The target is a YolD-like protein from Jeotgalibacillus: MNKDRGTIKWTSMMLPEHVKMLKDFYEEMEQETKPELDEQMFDMIFLGIQEALEFRQKVDLKIFEHNRRDSVKGIITLVNYQQRYLLMTTSDHMKKTIPFDQVIGLEVV

The starting binder is a nanobody: EVQLVESGGGTVQPGGSLRLSCEVSGTNFSIDAMGWDRQAPGKQRELVATIYVDGSTDYADSVKGRFAISRDKDKNTVYLEMNNLKPEDTAVYYCDVTLVYEDSPTPEHSWGQGTQVTVSS

Predicted complex (target, then binder):
């Protein structure tokens, strides 16, 4: 009776209340200020990043850069926790580095 | 400063083989990704193959099964074995590296000057 421990439990944290929290967060981003990510939201985003890396999932990574919200579509190919960045191969076949500090969301495409 | 030395390009007949190499020299960095891009006349630059610090590799669909990327851990050198070459592989091939410096939190992308590969029909 421990099927919910570990990965399944963490994945289920993407239930509707977490989706709503992310939706409210996106609305705040449209105000041209950098949204505050609490620890729980940050952890959920990076759990999704780890899954996307492991399975080479195509994602739409939401970032905040130069006082603007943007997105980067592609496949995450490396995550460097020591240097705090991730590497993507974008859908237009370019390599792009993204500092962790810019990451504000993730959607699997 | 970082120096990238590319070699192995040239002219070959269709079906032939070439081996490209790129040696990365310099101090105070580590390498998270090494690989090759190419650009044919009139086309956009495209990724060909990448090898990552964890040993994983990615290839463009157009070269899978024909090209093999590898690295020499001792020399910071990346190789691209190109087999069964086709006229469509004609391009300038650029060494492409992602560098991490100990004193900088921002990784740096660096490209070589390029080496010409010509597959004459």
């Amino acid at each position: 009776m421990n099927k919910d421990r570990g990965t399944i439990k963490w994945t289920s944290m993407m239930l509707p209340e977490h989706v709503k929290m992310l939706k409210d967060f996106y609305e705040e981003m449209e105000q041209e200020t950098k949204p505050e990510l609490d620890e729980q939201m940050f952890d959920m985003i990076f759990l999704g990043i780890q899954e996307a890396l492991e399975f080479r999932q195509k994602v739409d990574l939401k970032i905040f850069e130069h006082n603007r919200r943007d997105s980067v579509k592609g496949i995450i190919t490396l995550v460097n926790y020591q240097q705090r960045y991730l590497l993507m191969t974008t859908s237009d076949h370019m390599k792009k580095t993204i500092p962790f500090d810019q990451v504000i969301g993730l959607e699997v495409v | 400063e970082v120096q990238l030395v590319e070699s192995g390009g040239g002219t070959v007949q269709p079906g032939g083989s070439l081996r490209l190499s790129c040696e990365v020299s310099g101090t105070n960095f580590s390498i998270d990704a090494m690989g090759w891009d190419r650009q044919a006349p009139g086309k956009q630059r495209e990724l060909v193959a990448t090898i990552y610090v964890d040993g994983s590799t990615d290839y463009a669909d157009s070269v899978k099964g024909r090209f093999a990327i590898s690295r020499d851990k001792d020399k910071n050198t990346v190789y691209l074995e190109m087999n069964n070459l086709k006229p469509e592989d004609t391009a300038v091939y650029y060494c492409d590296v992602t560098l991490v410096y100990e004193d900088s939190p921002t990784p740096e992308h660096s490209w070589g000057q390029g080496t010409q590969v010509t597959v004459s029909s």

The site is mostly β-strand, with neighboring loops. It offers the nonpolar surfaces of target Leu78, Tyr85 and Leu87, polar groups such as Thr77, Asn80 and Thr97, and the positive charges of Arg56 and Lys95. The nanobody meets it with all three binding loops (CDRs) and with framework Leu47. Numbering runs sequentially along each chain, and edits always refer to the binder.

All structures and binding effects here are model predictions, and experiments might show something different. Each design is made from the running best and compared with it.

## Design 1

Tyrosine 52 to glycine, aspartate 96 to serine and tyrosine 101 to phenylalanine give a large predicted loss, with no reliable pose. In the starting binder, Tyr52 in CDR2 hydrogen-bonds to target Thr77 and rests against Leu87, while Asp96 in CDR3 forms a salt bridge with target Lys95. Removing both the ring and the charge probably outweighs the edit at the peripheral position 101.

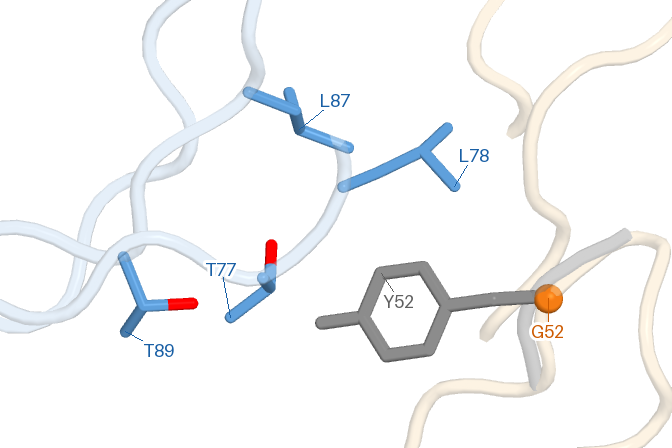
Tyrosine 52 to glycine, overlaid on the earlier pose near target Thr77 and Leu87, with the old side chain gray, the new orange and target residues blue. Throughout, dashed lines are the polar contacts of just the one model drawn; the text follows the consensus of the predictions, so the two can differ.

## Design 2

Serine 56 to asparagine and threonine 106 to asparagine yield a predicted gain and become the running best. Binder position 56 grazes target Arg56 before and after, and position 106 has no lasting contact in either form. These contacts do not explain the gain.

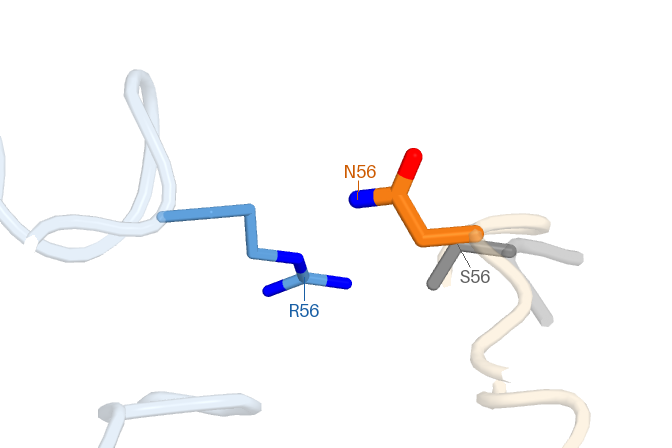
Serine 56 to asparagine, beside target Arg56.

## Design 3

Aspartate 54 to asparagine, threonine 98 to aspartate and valine 100 to threonine bring a large predicted loss and no dependable pose. Binder Val100 had nestled against target Gln83 and Tyr85, with Thr98 brushing Tyr85 and Leu87. Added polarity may suit this partly nonpolar patch poorly, although no edit is isolated.

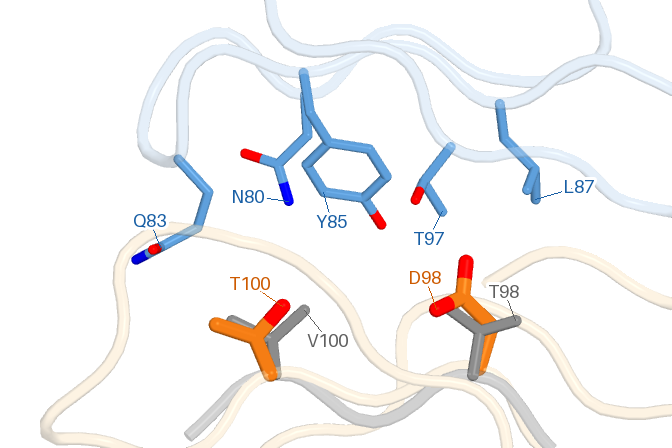
Threonine 98 to aspartate and valine 100 to threonine, overlaid on the earlier pose near target Gln83, Tyr85 and Leu87.

## Design 4

With aspartate 32 to glutamate and threonine 50 to isoleucine, the predicted loss is large and the pose uncertain. In the running best, Asp32 in CDR1 hydrogen-bonds to target Asn80 and Tyr85, and the binder's Thr50 to target Lys95. Glutamate may overreach its partners, and isoleucine has no hydroxyl to offer.

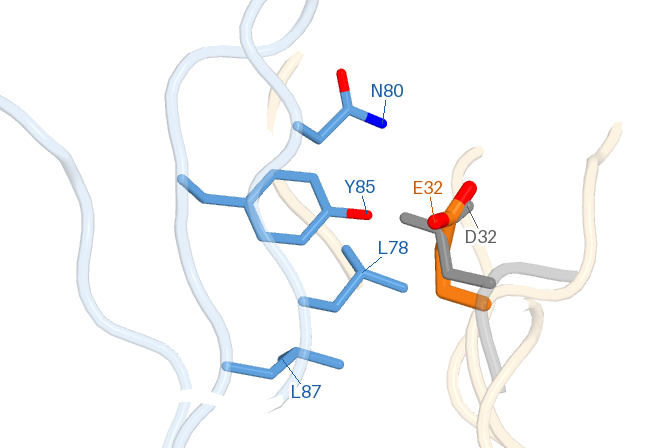
Aspartate 32 to glutamate, near target Leu78, Asn80 and Tyr85.

## Design 5

Glutamine replaces histidine at the far end of CDR3. This edit, histidine 109 to glutamine, is a predicted gain and is carried forward. The ring had pressed on target Lys95 and Thr97, which glutamine touches only lightly. Binder Leu47 gains a backbone-to-backbone hydrogen bond with target His93, while Asp96 loses its packing on target Lys95 but keeps the salt bridge. The more flexible side chain may let the framework settle better.

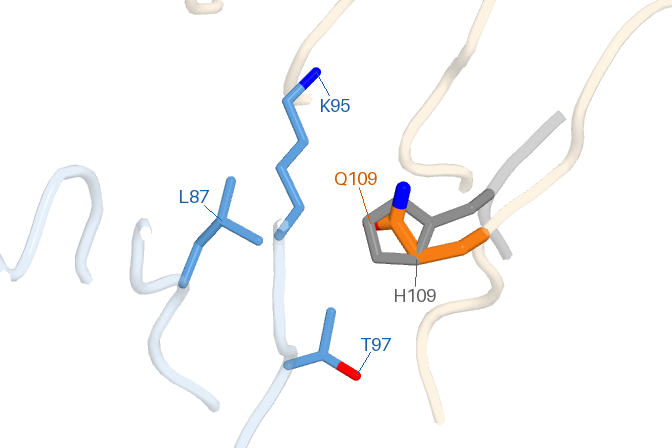
Histidine 109 to glutamine, beside target Leu87, Lys95 and Thr97.

## Design 6

A large predicted loss follows glycine 35 to serine and tyrosine 52 to tryptophan, and no convincing pose emerges. Binder Gly35 lay just within reach of target Lys95, where a side chain might crowd the interface. Tryptophan is bulkier than tyrosine and lacks the hydroxyl for bonding to target Thr77.

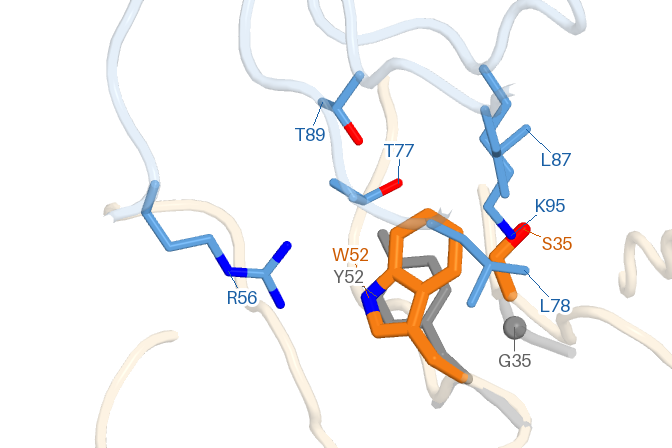
Tyrosine 52 to tryptophan and glycine 35 to serine, overlaid on the earlier pose near target Thr77, Leu87 and Lys95.

## Design 7

Aspartate 32 to tyrosine, threonine 50 to asparagine and aspartate 54 to serine produce a large predicted loss, without a trustworthy pose. A bulky ring is unlikely to reproduce the short carboxylate's bonds to target Asn80 and Tyr85. The edit at binder position 50 may also disturb the bond to target Lys95.

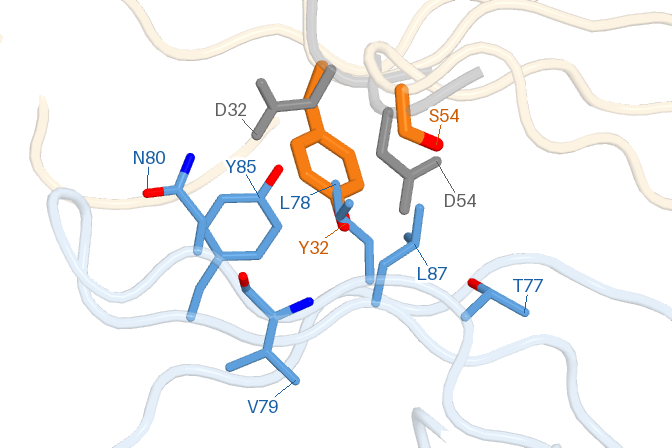
Aspartate 32 to tyrosine and aspartate 54 to serine, overlaid on the earlier pose near target Leu78, Asn80 and Tyr85.

## Design 8

Tyrosine 52 to phenylalanine and aspartate 58 to asparagine amount to a predicted loss. The ring still lies against target Thr77 and Leu87, but its hydrogen bond is gone. Binder position 58 trades a salt bridge with target Arg56 for a hydrogen bond to Thr89. Binder Leu47 and Thr50 also lose packing, suggesting that these two small chemical changes loosen the neighboring interface.

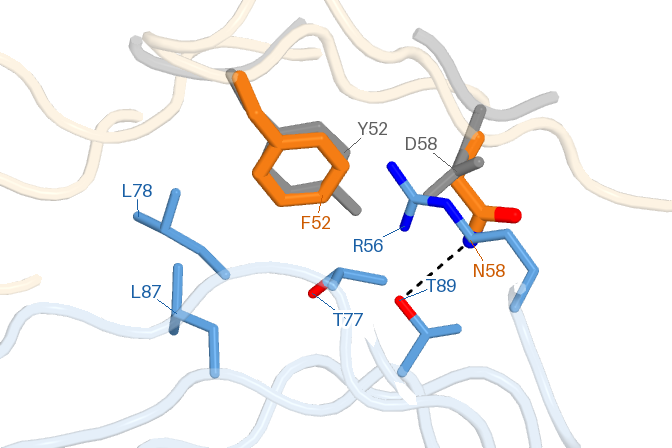
Tyrosine 52 to phenylalanine and aspartate 58 to asparagine, near target Arg56, Thr77, Leu87 and Thr89.

## Design 9

Aspartate 32 to arginine, aspartate 96 to glutamine and serine 104 to glutamate cause a large predicted loss and leave the pose unresolved. Two well-placed carboxylates disappear together, one bonded to target Asn80 and Tyr85, the other paired with Lys95. Binder Ser104 only skimmed target Gln83, making its edit a less likely cause.

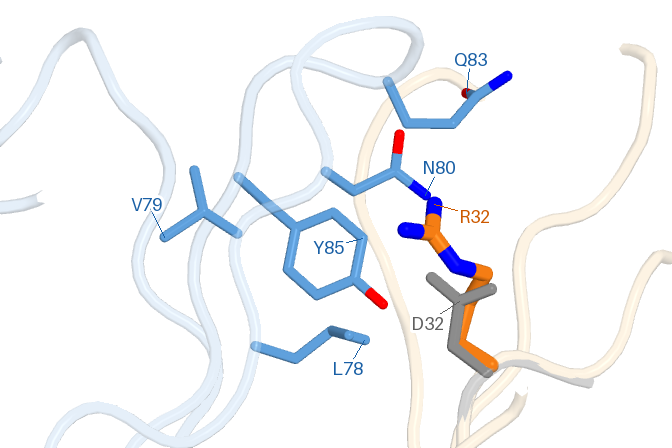
Aspartate 32 to arginine, overlaid on the earlier pose near target Leu78, Asn80 and Tyr85.

## Design 10

For aspartate 54 to tryptophan and tyrosine 101 to tryptophan, the result is a predicted loss. Binder Trp54 merely grazes target Leu78, as aspartate did, and Trp101 gives up a faint contact with target Gln83. Binder Val53 also slips off target Leu78. Larger rings at the rim add no useful packing here.

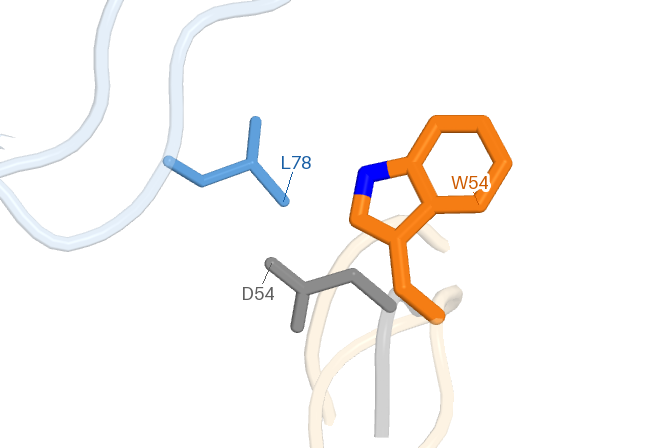
Aspartate 54 to tryptophan, beside target Leu78.

## Design 11

Tyrosine 52 to aspartate, alone, gives a large predicted loss with no reliable pose. This isolates the importance of the position. A short, charged side chain probably can neither cover target Leu87 nor reach Thr77 as tyrosine does.

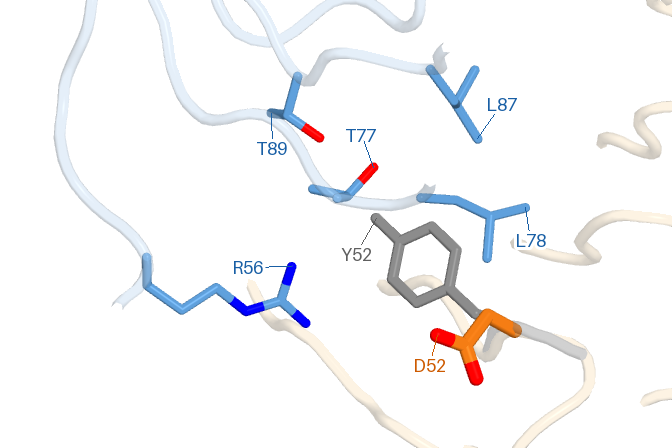
Tyrosine 52 to aspartate, overlaid on the earlier pose near target Thr77 and Leu87.

## Design 12

Valine 53 to tyrosine and valine 100 to methionine lead to a large predicted loss and an uncertain pose. The first valine sat against target Leu78, the second against Gln83 and Tyr85. Both replacements can make nonpolar contacts, so size or shape is the likelier problem.

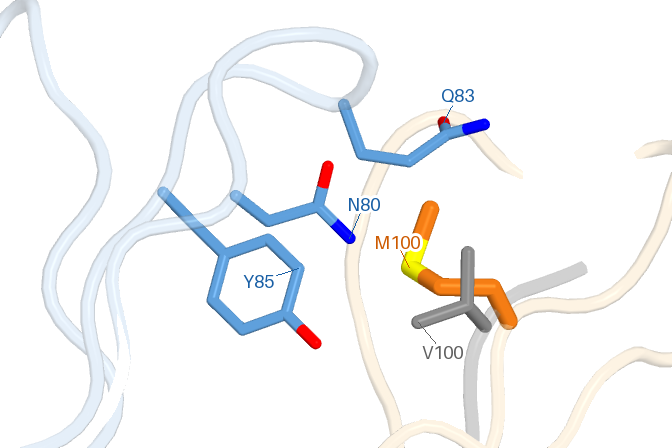
Valine 100 to methionine, near target Asn80, Gln83 and Tyr85.

## Design 13

Aspartate 58 to glutamine, aspartate 96 to glutamate and threonine 98 to leucine together make a predicted loss. Binder Leu98 extends its packing from target Tyr85 to Leu87 and Thr97, and Glu96 keeps the salt bridge to target Lys95. However, binder Gln58 bonds to target Thr89 instead of pairing with Arg56, although the backbone of binder Thr57 now bonds to that arginine. Binder Leu47 loses its hold on target His93 and Met94. The local additions apparently fail to repay these costs.

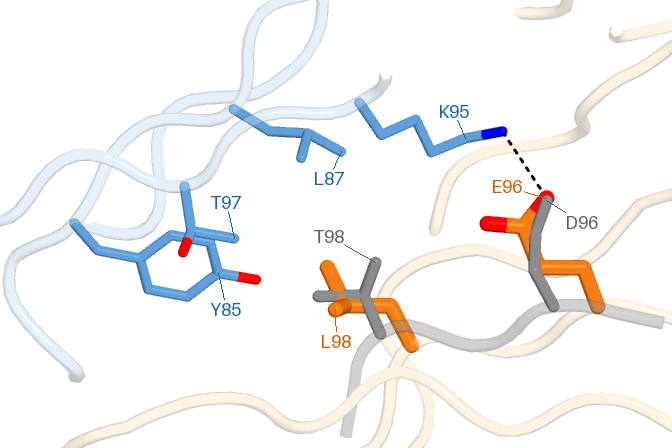
Threonine 98 to leucine and aspartate 96 to glutamate, near target Tyr85, Leu87, Lys95 and Thr97.

## Design 14

The predicted loss is large for threonine 50 to serine and tyrosine 52 to arginine, with no credible pose. Serine keeps a hydroxyl but offers target Lys95 less surface. Arginine removes the ring from target Thr77 and Leu87 and brings positive charge near Arg56, plausibly the greater disruption.

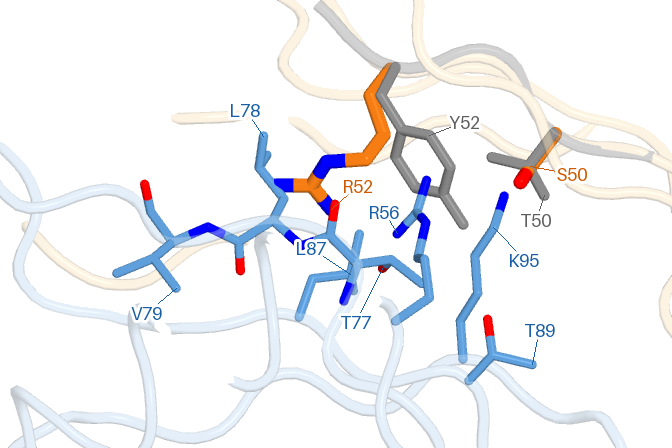
Tyrosine 52 to arginine and threonine 50 to serine, overlaid on the earlier pose near target Arg56, Thr77, Leu87 and Lys95.

## Design 15

Asparagine 56 to glutamate, aspartate 96 to asparagine and valine 100 to asparagine result in a large predicted loss. Binder Glu56 gains a salt bridge with target Arg56, and Gln109 bonds to the backbone of target Lys95. But the salt bridge to that lysine becomes a hydrogen bond, binder Asn100 leaves target Tyr85, and binder Leu47 stops packing on target His93 and Met94. A new charge pair at the rim seems unable to offset this.

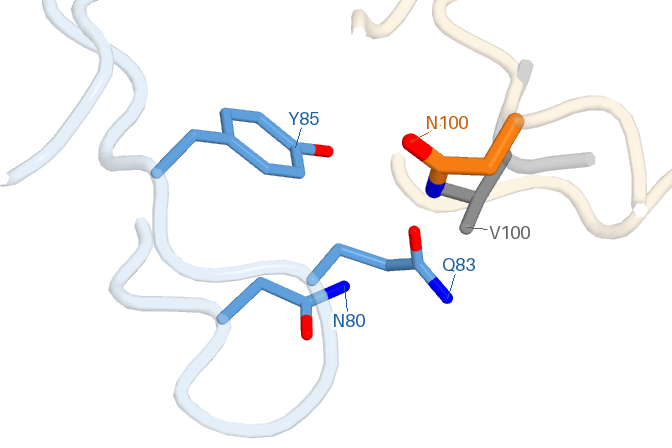
Valine 100 to asparagine, near target Asn80, Gln83 and Tyr85.

## Design 16

By itself, aspartate 32 to lysine brings a large predicted loss and no dependable pose. Lysine is longer, oppositely charged and unable to accept hydrogen bonds from target Asn80 and Tyr85. Since the design containing glutamate also lost, the requirement here may involve length as well as charge.

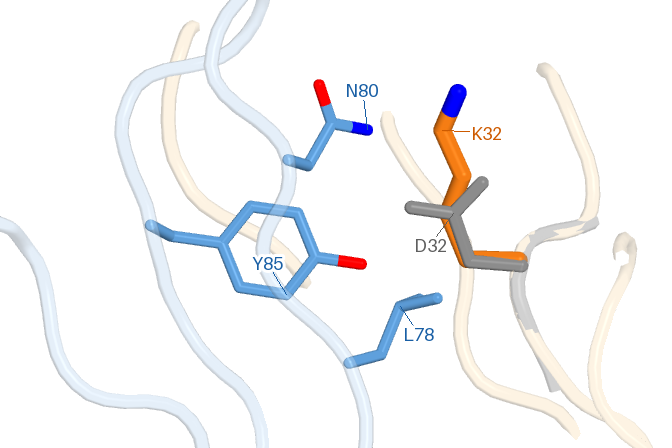
Aspartate 32 to lysine, overlaid on the earlier pose near target Leu78, Asn80 and Tyr85.

## Design 17

Tyrosine 52 to asparagine with asparagine 56 to glutamate is a large predicted loss, and the pose is undetermined. Asparagine can form hydrogen bonds but cannot match the ring's coverage of target Thr77 and Leu87. Any attraction between the glutamate and target Arg56 appears insufficient to compensate.

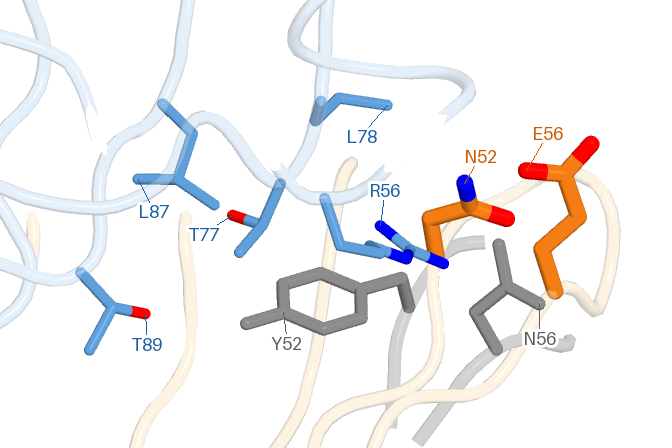
Tyrosine 52 to asparagine and asparagine 56 to glutamate, near target Arg56, Thr77 and Leu87.

## Design 18

Glycine 35 to asparagine and tyrosine 101 to leucine give a large predicted loss, without a convincing pose. The original residues touched target Lys95 and Gln83, respectively, only faintly, so lost contacts explain little. As in design 6, binder position 35 may lack room for a side chain.

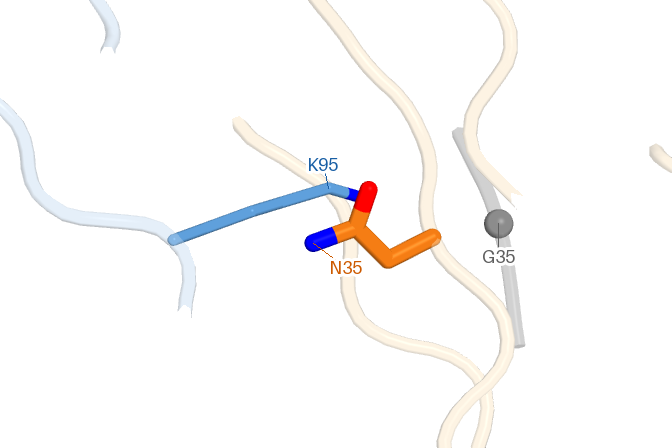
Glycine 35 to asparagine, overlaid on the earlier pose beside target Lys95.

## Design 19

Tyrosine 101 to phenylalanine, proline 107 to glycine and glutamate 108 to arginine deliver a predicted gain and become the running best. Proline had rested on target Tyr85 and Thr97, whereas glycine bonds to Thr97 through its backbone. Binder Asn106 now packs against target Pro99 and forms a backbone-to-backbone hydrogen bond with target Gln83. Binder Asp96 regains packing on target Lys95, though Val53 leaves target Leu78. The new phenylalanine and arginine make only glancing contacts. A more flexible CDR3 may be settling closer, but no single edit can be credited.

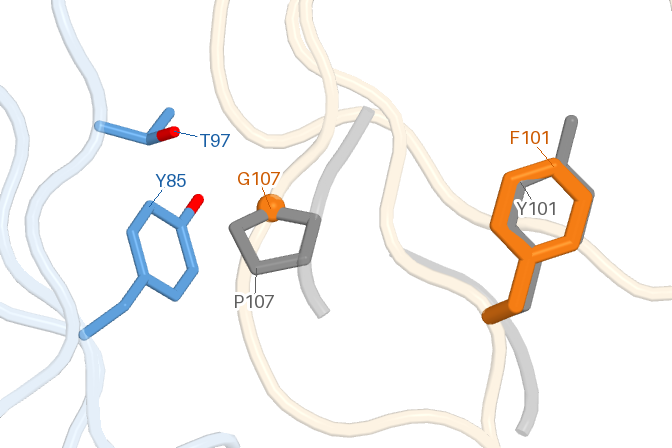
Proline 107 to glycine and tyrosine 101 to phenylalanine, near target Tyr85 and Thr97.

## What the target favors

Design 19 is the overall best, carrying the edits of designs 2 and 5 along with its own. It is a large predicted gain over the start, and its modelled interface is moderately confident.

Its sequence is: EVQLVESGGGTVQPGGSLRLSCEVSGTNFSIDAMGWDRQAPGKQRELVATIYVDGNTDYADSVKGRFAISRDKDKNTVYLEMNNLKPEDTAVYYCDVTLVFEDSPNGRQSWGQGTQVTVSS

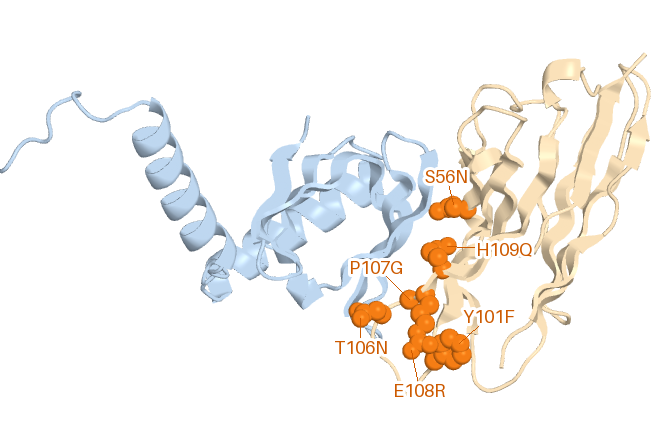
The whole final complex, with the target pale blue, the binder pale orange and side chains that differ from the start as orange spheres.

The predictions most clearly favor keeping binder Asp32, a short hydrogen-bond acceptor for target Asn80 and Tyr85, and binder Tyr52, whose ring covers target Thr77, Leu78 and Leu87 while bonding to Thr77. Evidence from combined edits also favors aspartates at binder positions 58 and 96, opposite target Arg56 and Lys95, threonine at 50 against that lysine, glycine at 35, and a compact valine at 100 against target Tyr85. Framework Leu47, never edited, loses contact with target His93 and Met94 in several losing designs.

Toward the end of CDR3, the predictions favor glutamine at 109 and a loop able to offer backbone hydrogen bonds to target Gln83 and Thr97. They argue against replacing binder Asp32 or Tyr52, neutralizing the salt bridges, making position 100 polar, or adding bulky rings at the rim.